The target is a CN hydrolase domain-containing protein from Candidatus Marsarchaeota group 2.

Target sequence, possibly a single domain: MASIRGSMFRVAVTQMNAYSFDKHRNLRLVGRLLKASSKRSAQLVVFPELCVTGYSVLRDAVRVAESVPGPSTRFVSSLASELGLNVVIGMVEEYNGGVYDSAVLIDSSGDVTGFHST

Starting nanobody, numbered sequentially along the chain: QVQLQESGGGLVQPGGSLTLSCAASGYDYIILAMGWFRQAPGKENEGVAAIFISNGSTTYADSVKGRFTISRDNAKDTVYLRMNSLKPEDTAIYYCASLSLGRSKPSVELYWGQGTQVTVSS

Modelled complex:
């Protein structure tokens, strides 16, 4: 479910119950929430930490990690561009042999900018 | 953590102009949007103008449209509010705000500056 906050910053703050290790189902939820937020004139849609990958124990995180850009961010980039939305999503990111709990910013042009937690 | 430093406030006559600036600093953050809010004596805080960083989208309160312009220096995390045709009703403390993504906990947070006084009087 998404709620719109602020008259000057139109931000949709989403809540979703992410499924562990089921990125496909999680991305379908993300897609539905993006479309709903766009209909409500949101400028930015914010998703919970690890919304794409769900919670994972350390050793299992490697199984769901993706580089950025990668399949999940490309899916969201396509929708963000189509809908004209700025999006913040959470996922497990693979970088230089490590895995990270990352926030990924995808702008309304579909460009990916992000940073990962250390 | 994001820290915001406003400047440019002051005393000006009706019809005059001022430009406010707000510089963001800190570490482990990405700024998503910046904006200006104001609070006049005895009134509630009201939004004045905002700009989203990624696409430059701007929003203005009806009371300032056509008179105020928000802009951004892309090379610096700095926004400006150019205020023209100032009226006594614009007298307020002007606060910069940022909508920013924190690194140590990836959540969107709203940060505020300390405010700068703008006084429009004869």
């Amino acid at each position: 479910m998404a709620s719109i906050r602020g008259s000057m910053f139109r931000v949709a703050v989403t809540q979703m119950n992410a499924y562990s290790f089921d990125k496909h189902r999680n991305l379908r939820l993300v897609g539905r929430l993006l479309k709903a937020s766009s209909k409500r004139s949101a400028q930015l849609v914010v998703f919970p930490e690890l919304c794409v990958t769900g919670y994972s124990v350390l050793r299992d995180a490697v199984r769901v990690a993706e580089s950025v850009p990668g399949p999940s961010t490309r899916f969201v980039s396509s929708l963000a561009s189509e809908l004209g939305l700025n999006v913040v999503i959470g996922m497990v990111e693979e970088y230089n042999g490590g895995v990270y709990d990352s926030a990924v910013l995808i702008d309304s042009s579909g460009d990916v900018t992000g940073f990962h937690s250390t | 953590q994001v820290q915001l430093q406003e400047s440019g406030g002051g005393l000006v006559q009706p019809g005059g102009s001022l430009t406010l600036s707000c510089a963001a600093s800190g570490y482990d953050y990405i700024i998503l949007a910046m904006g200006w809010f104001r609070q006049a004596p005895g009134k509630e805080n009201e939004g004045v103008a905002a700009i989203f960083i990624s696409n430059g989208s701007t929003t203005y309160a009806d009371s300032v449209k056509g008179r105020f312009t928000i802009s951004r220096d892309n090379a610096k995390d700095t926004v400006y509010l150019r205020m023209n045709s100032l009226k006594p009703e614009d007298t307020a403390i002007y606060y910069c705000a940022s909508l920013s993504l924190g690194r140590s906990k990836p959540s969107v947070e709203l940060y505020w500056g300390q405010g700068t006084q703008v006084t429009v009087s004869s």

Every structure and every effect on binding described here came from computation, and none was measured.

Trial 1 made the CDR1 swap L32I, and the nanobody was predicted to bind much more tightly. Both side chains lay against target strand residues L44 and L105. In CDR3, binder L99 gained target L44 and binder V108 gained V88, while binder L101 lost its packing against V88 and A103. Isoleucine branches closer to the backbone, which may have let its neighbours settle better on this hydrophobic surface. This design became the parent sequence.

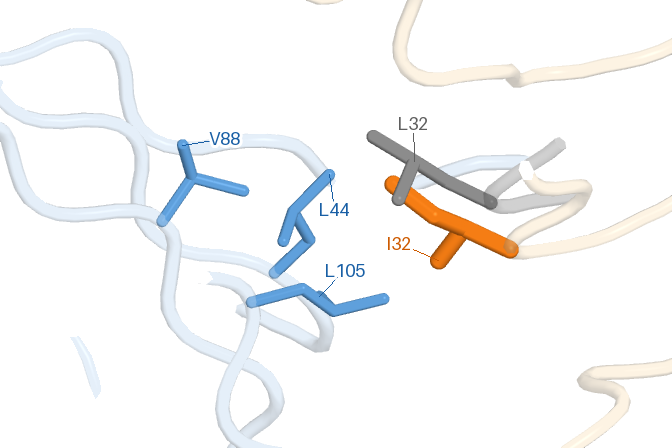
L32I with target L44, V88 and L105, showing the old side chain in gray, the new one in orange and the target in blue. Only one of the repeated predictions is pictured each time, with dashes for its possible hydrogen bonds; the text goes by what most predictions agree on, which may be fewer bonds.

With G35M, also in CDR1, computed binding fell sharply in trial 2. Glycine had only grazed target F9. Methionine pressed against it, but the nanobody adopted a different pose, suggesting that the original arrangement had no room for a long side chain.

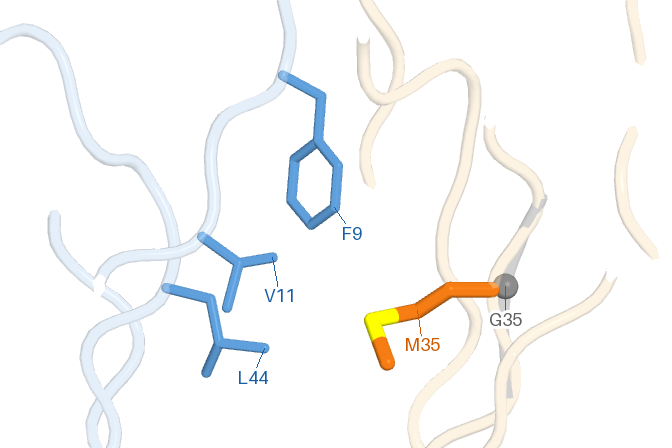
G35M with target F9, V11 and L44, the old binder overlaid on the new pose.

Trial 3 combined I32M/N55D/P106G, and the modelled interaction got weaker. M32 still met target L44 and L105, and D55 in CDR2 kept the hydrogen bond to target S108. In CDR3, glycine merely brushed target A103, where proline had packed. Losing the rigid ring could have mattered, though the swaps were not tested separately.

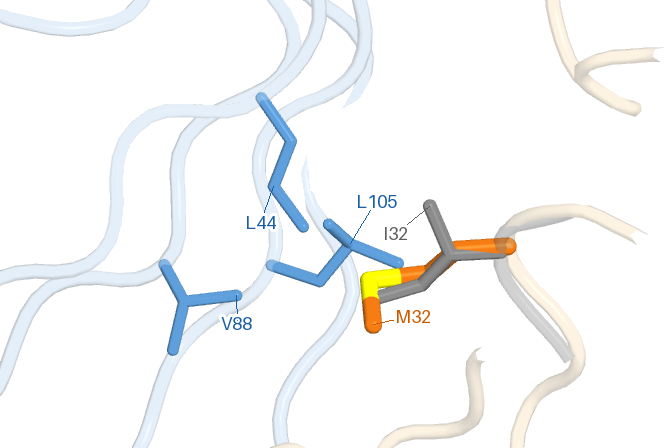
I32M with target L44, V88 and L105.

S54G, in CDR2, left computed binding about level in trial 4. Serine had hydrogen-bonded to target N86 and S108 and rested against D107, whereas glycine made only light contact. Binder N55 gained a backbone hydrogen bond to S108 and binder I30 packed against target T113, perhaps offsetting the loss. The swap was not kept.

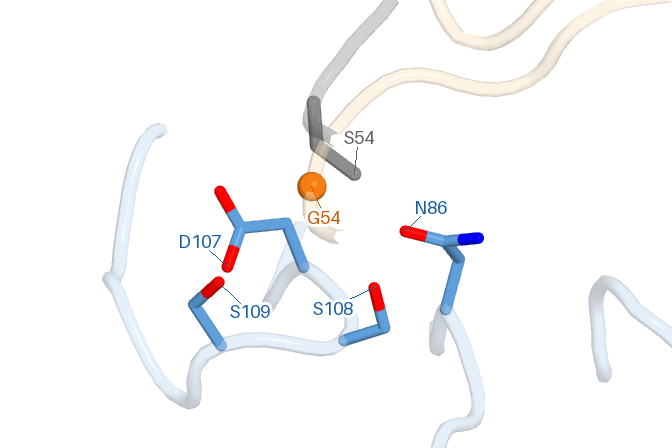
S54G with target N86, D107, S108 and S109.

In trial 5, I30T/L101G/L110Q was predicted to bind far more weakly. T30 in CDR1 lost isoleucine's light contacts with target T113, G114 and F115, and G101 in CDR3 had no steady partner. Q110 stayed against target F9, but binder L99 lost target L44. Each swap removed hydrophobic surface, a plausible shared cause.

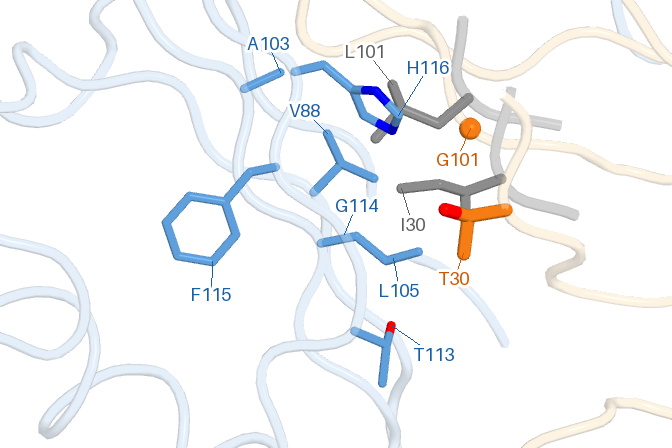
I30T/L101G with target V88, A103, L105 and T113 through H116.

The modelled interaction also became much weaker with A33V in trial 6. This CDR1 position touched target F9 before and after. Framework residue F37, however, lost target M8 and F9, and binder S54 lost its hydrogen bond to N86. New packing by binder F52 and L101 did not compensate. Valine's extra methyl groups probably kept F9 from seating as before.

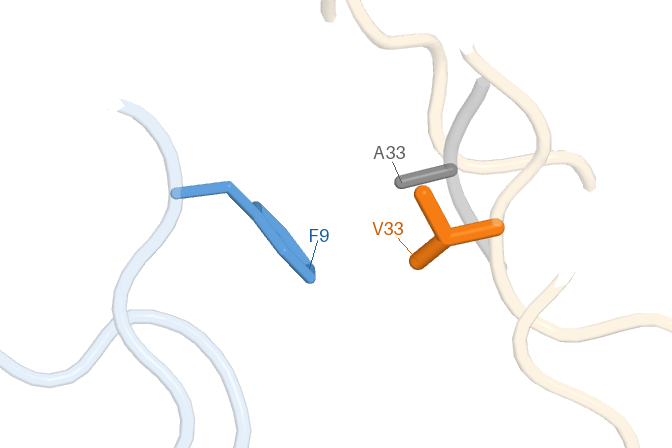
A33V with target F9.

Trial 7 tested T59L in CDR2, and computed binding went down. Threonine had sat against target M8, while leucine met F9 in an altered pose. The larger, wholly nonpolar side chain seemed a poorer match for the original arrangement.

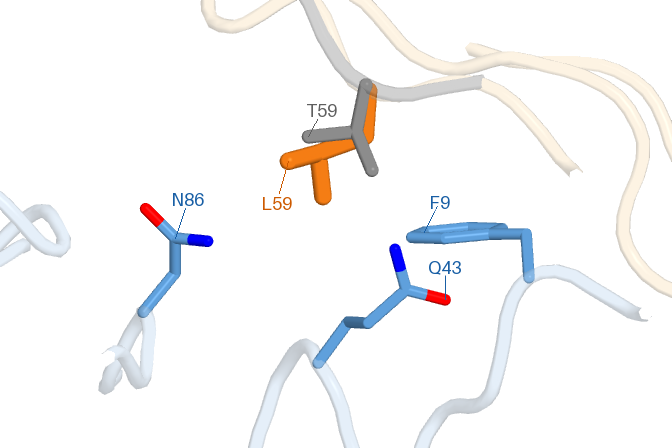
T59L with target F9, Q43 and N86, the old binder overlaid on the new pose.

L110Y, in trial 8, made little difference to predicted binding. Either side chain at this CDR3 position could lie against target F9. Binder L101 gained target V88 and binder P106 gained P48 and E49, while binder V108 lost V46 and V88, an apparently even trade. The parent sequence kept leucine.

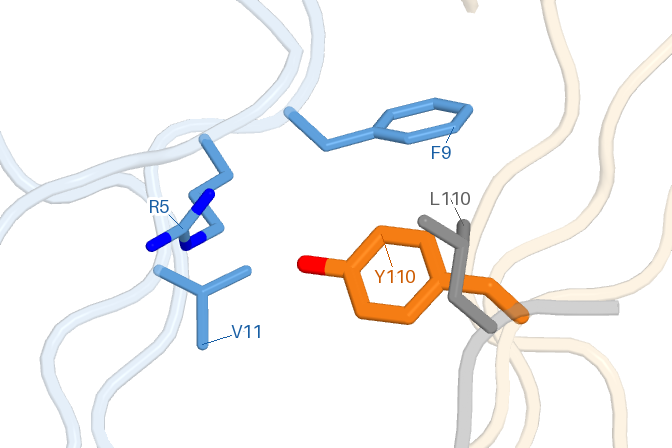
L110Y with target R5, F9 and V11.

Trial 9 introduced F52N/N55S/R103N, and computed binding dropped steeply. In the parent sequence, CDR2 residue F52 had packed against target F9 and Q43, N55 had hydrogen-bonded to S108, and CDR3 residue R103 had skimmed F115 and H116. The variant could not be placed reliably, so its contacts were unknown. Loss of the aromatic ring was a reasonable suspect, but was not isolated here.

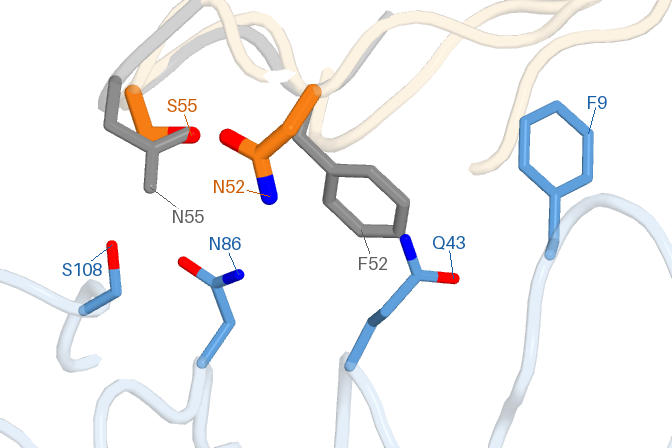
F52N/N55S with target F9, Q43, N86 and S108, the variant overlaid on the earlier design's pose.

With the CDR3 swap G102H, the design in trial 10 was predicted to bind more weakly. Glycine had no lasting target contact, and histidine only just reached target F115. These contacts did not explain the decline, although the loop may have needed glycine's backbone freedom.

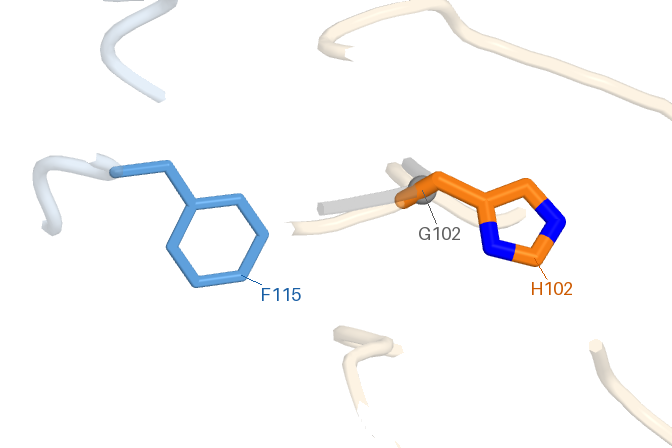
G102H with target F115.

F52K alone made the modelled interaction far weaker in trial 11. The ring that had lain against target F9 and Q43 gave way to a flexible, charged chain, and no dependable pose emerged. Lysine was presumably a poor substitute beside the nonpolar face of F9.

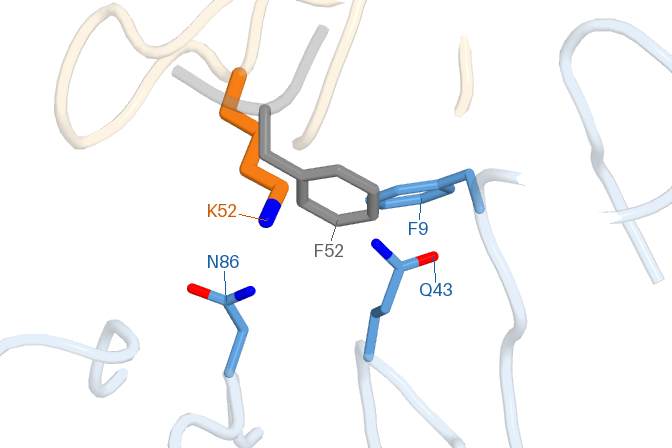
F52K with target F9, Q43 and N86.

Trial 12 brought together S54G/S104R/E109P, and computed binding went up. G54 traded serine's hydrogen bonds for a backbone bond to target S109. Beside it, binder I53 gained packing against target L105 and D107, and N55 gained a backbone bond to S108. In CDR3, R104 lightly touched target A103 and T118, position 109 still had no steady partner, and V108 lost target V88. CDR2 appeared to fit more closely, but S54G alone had been neutral, so at least one CDR3 swap probably contributed. All three entered the parent sequence.

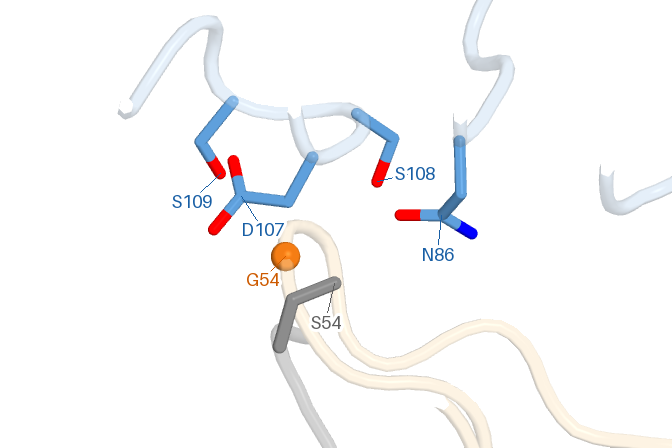
S54G with target N86, D107, S108 and S109.

For I53D/G54Y/A97G, in trial 13, predicted binding was much weaker. No trustworthy pose was found. Aspartate put a negative charge where I53 had packed against target L105 and the acidic D107, and tyrosine added bulk where G54 had bonded to S109. Either could have disrupted CDR2. A97 in CDR3 had only grazed target F9, and its part remained unclear.

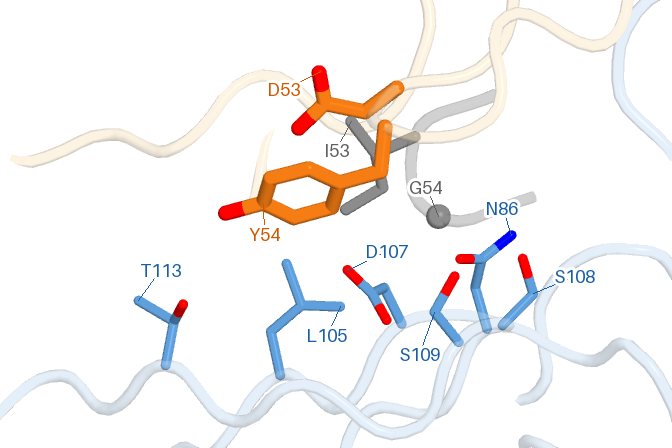
I53D/G54Y with target N86, L105, D107, S108, S109 and T113.

Trial 14 tried F52M, and computed binding fell a long way. Methionine kept target Q43 but lost F9. Binder I53 also lost its packing against L105 and D107, and binder G54 lost its bond to S109. Taken with the lysine and asparagine variants, this suggested that hydrophobicity alone was insufficient and that the flat ring helped position CDR2.

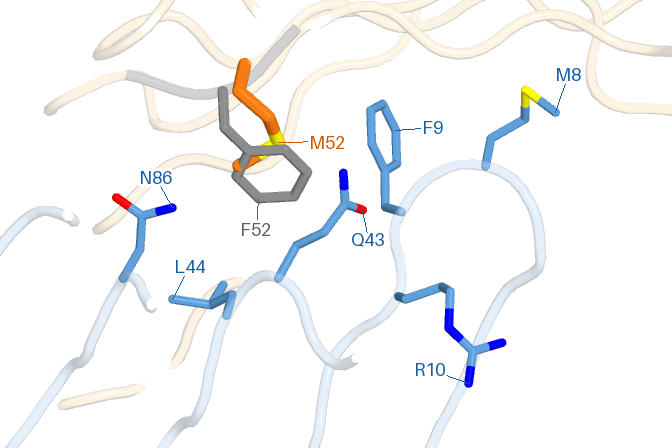
F52M with target M8, F9, R10, Q43, L44 and N86.

The modelled interaction got stronger with S100N in trial 15. Neither side chain at this CDR3 position held a steady target contact, but neighbouring L101 gained packing against target G114. The effect was probably indirect, perhaps through the shape of the loop. N100 was carried into the parent sequence.

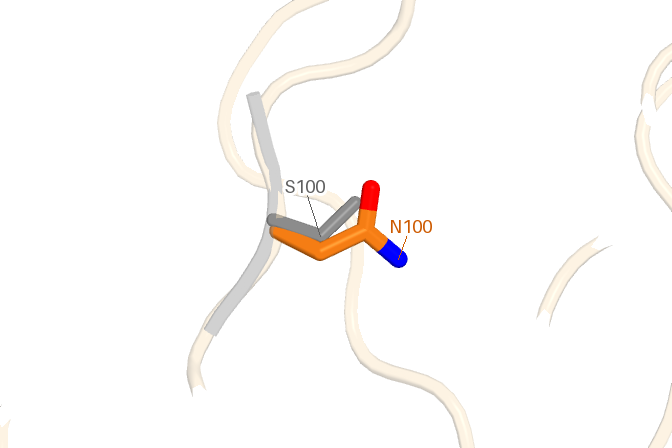
S100N, with no target residue near enough to be drawn.

In trial 16, G54S/G102S/P106L was predicted to bind much more weakly. S54 again hydrogen-bonded to target N86 and rested against D107, but the backbone bond to S109 disappeared. Binder I53 lost D107, and binder N55 lost its backbone bond and packing with S108. In CDR3, S102 gave up glycine's light contacts with target A103 and F115, while L106 exchanged P48 for V88. Replacing glycines and a proline may have reshaped both loops, and no single swap could be blamed.

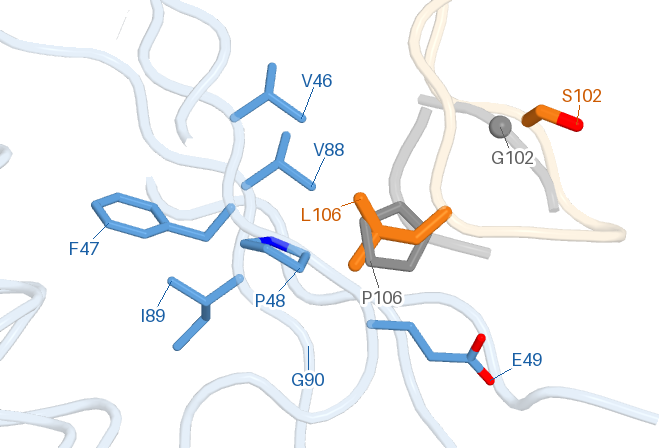
P106L/G102S with target V46 through E49 and V88 through G90.

I30F lowered computed binding in trial 17. Isoleucine had lain along the target strand at T113, G114 and F115. Phenylalanine kept T113 and reached L105 but left the other two, and binder L101 lost target A103 and G114. Binder N55 gained a backbone bond to S109, which did not make up the difference. The ring may have crowded the surface shared by CDR1 and CDR3.

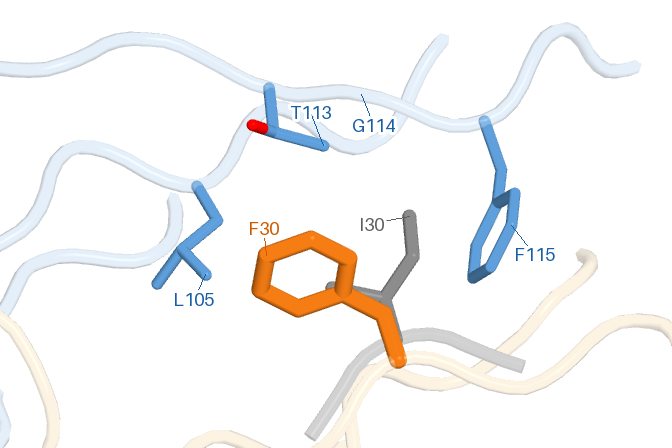
I30F with target L105, T113, G114 and F115.

The best design overall came from trial 15 and carried L32I/S54G/S100N/S104R/E109P. It had a confidently modelled interface and was predicted to bind much more tightly than the starting nanobody.

Final sequence: QVQLQESGGGLVQPGGSLTLSCAASGYDYIIIAMGWFRQAPGKENEGVAAIFIGNGSTTYADSVKGRFTISRDNAKDTVYLRMNSLKPEDTAIYYCASLNLGRRKPSVPLYWGQGTQVTVSS

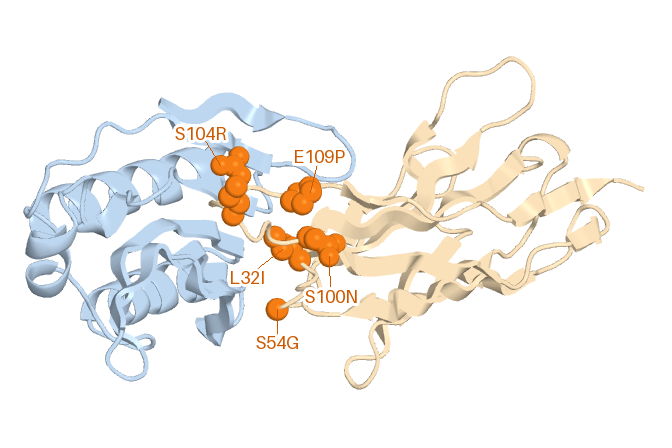
The whole final complex, with the target in pale blue, the binder in pale orange and the side chains that differ from the start as orange spheres.

The predictions favored a binder that enclosed the target's M8 and F9 loop, using A33, F37, A50, F52, T59, L99 and L110. They called for phenylalanine at 52, small residues at 33 and 35, and threonine over leucine at 59, while 110 accepted leucine or tyrosine. Across the target strands carrying L44, V46, V88, A103, L105 and F115, they favored aliphatic packing from binder I30, I32, I53, L101, P106 and V108, with the clearest single gain from isoleucine at 32.

At target S108 and S109, the preferred design made hydrogen bonds through N55 and the G54 backbone. In CDR3, the predictions favored asparagine at 100 and glycine at 102, with R104 and P109 supported only in combination with G54. They argued against extra bulk at 30, 33, 35 and 59, against giving up the ring at 52 and, less directly, against stripping hydrophobic side chains from the contact surface.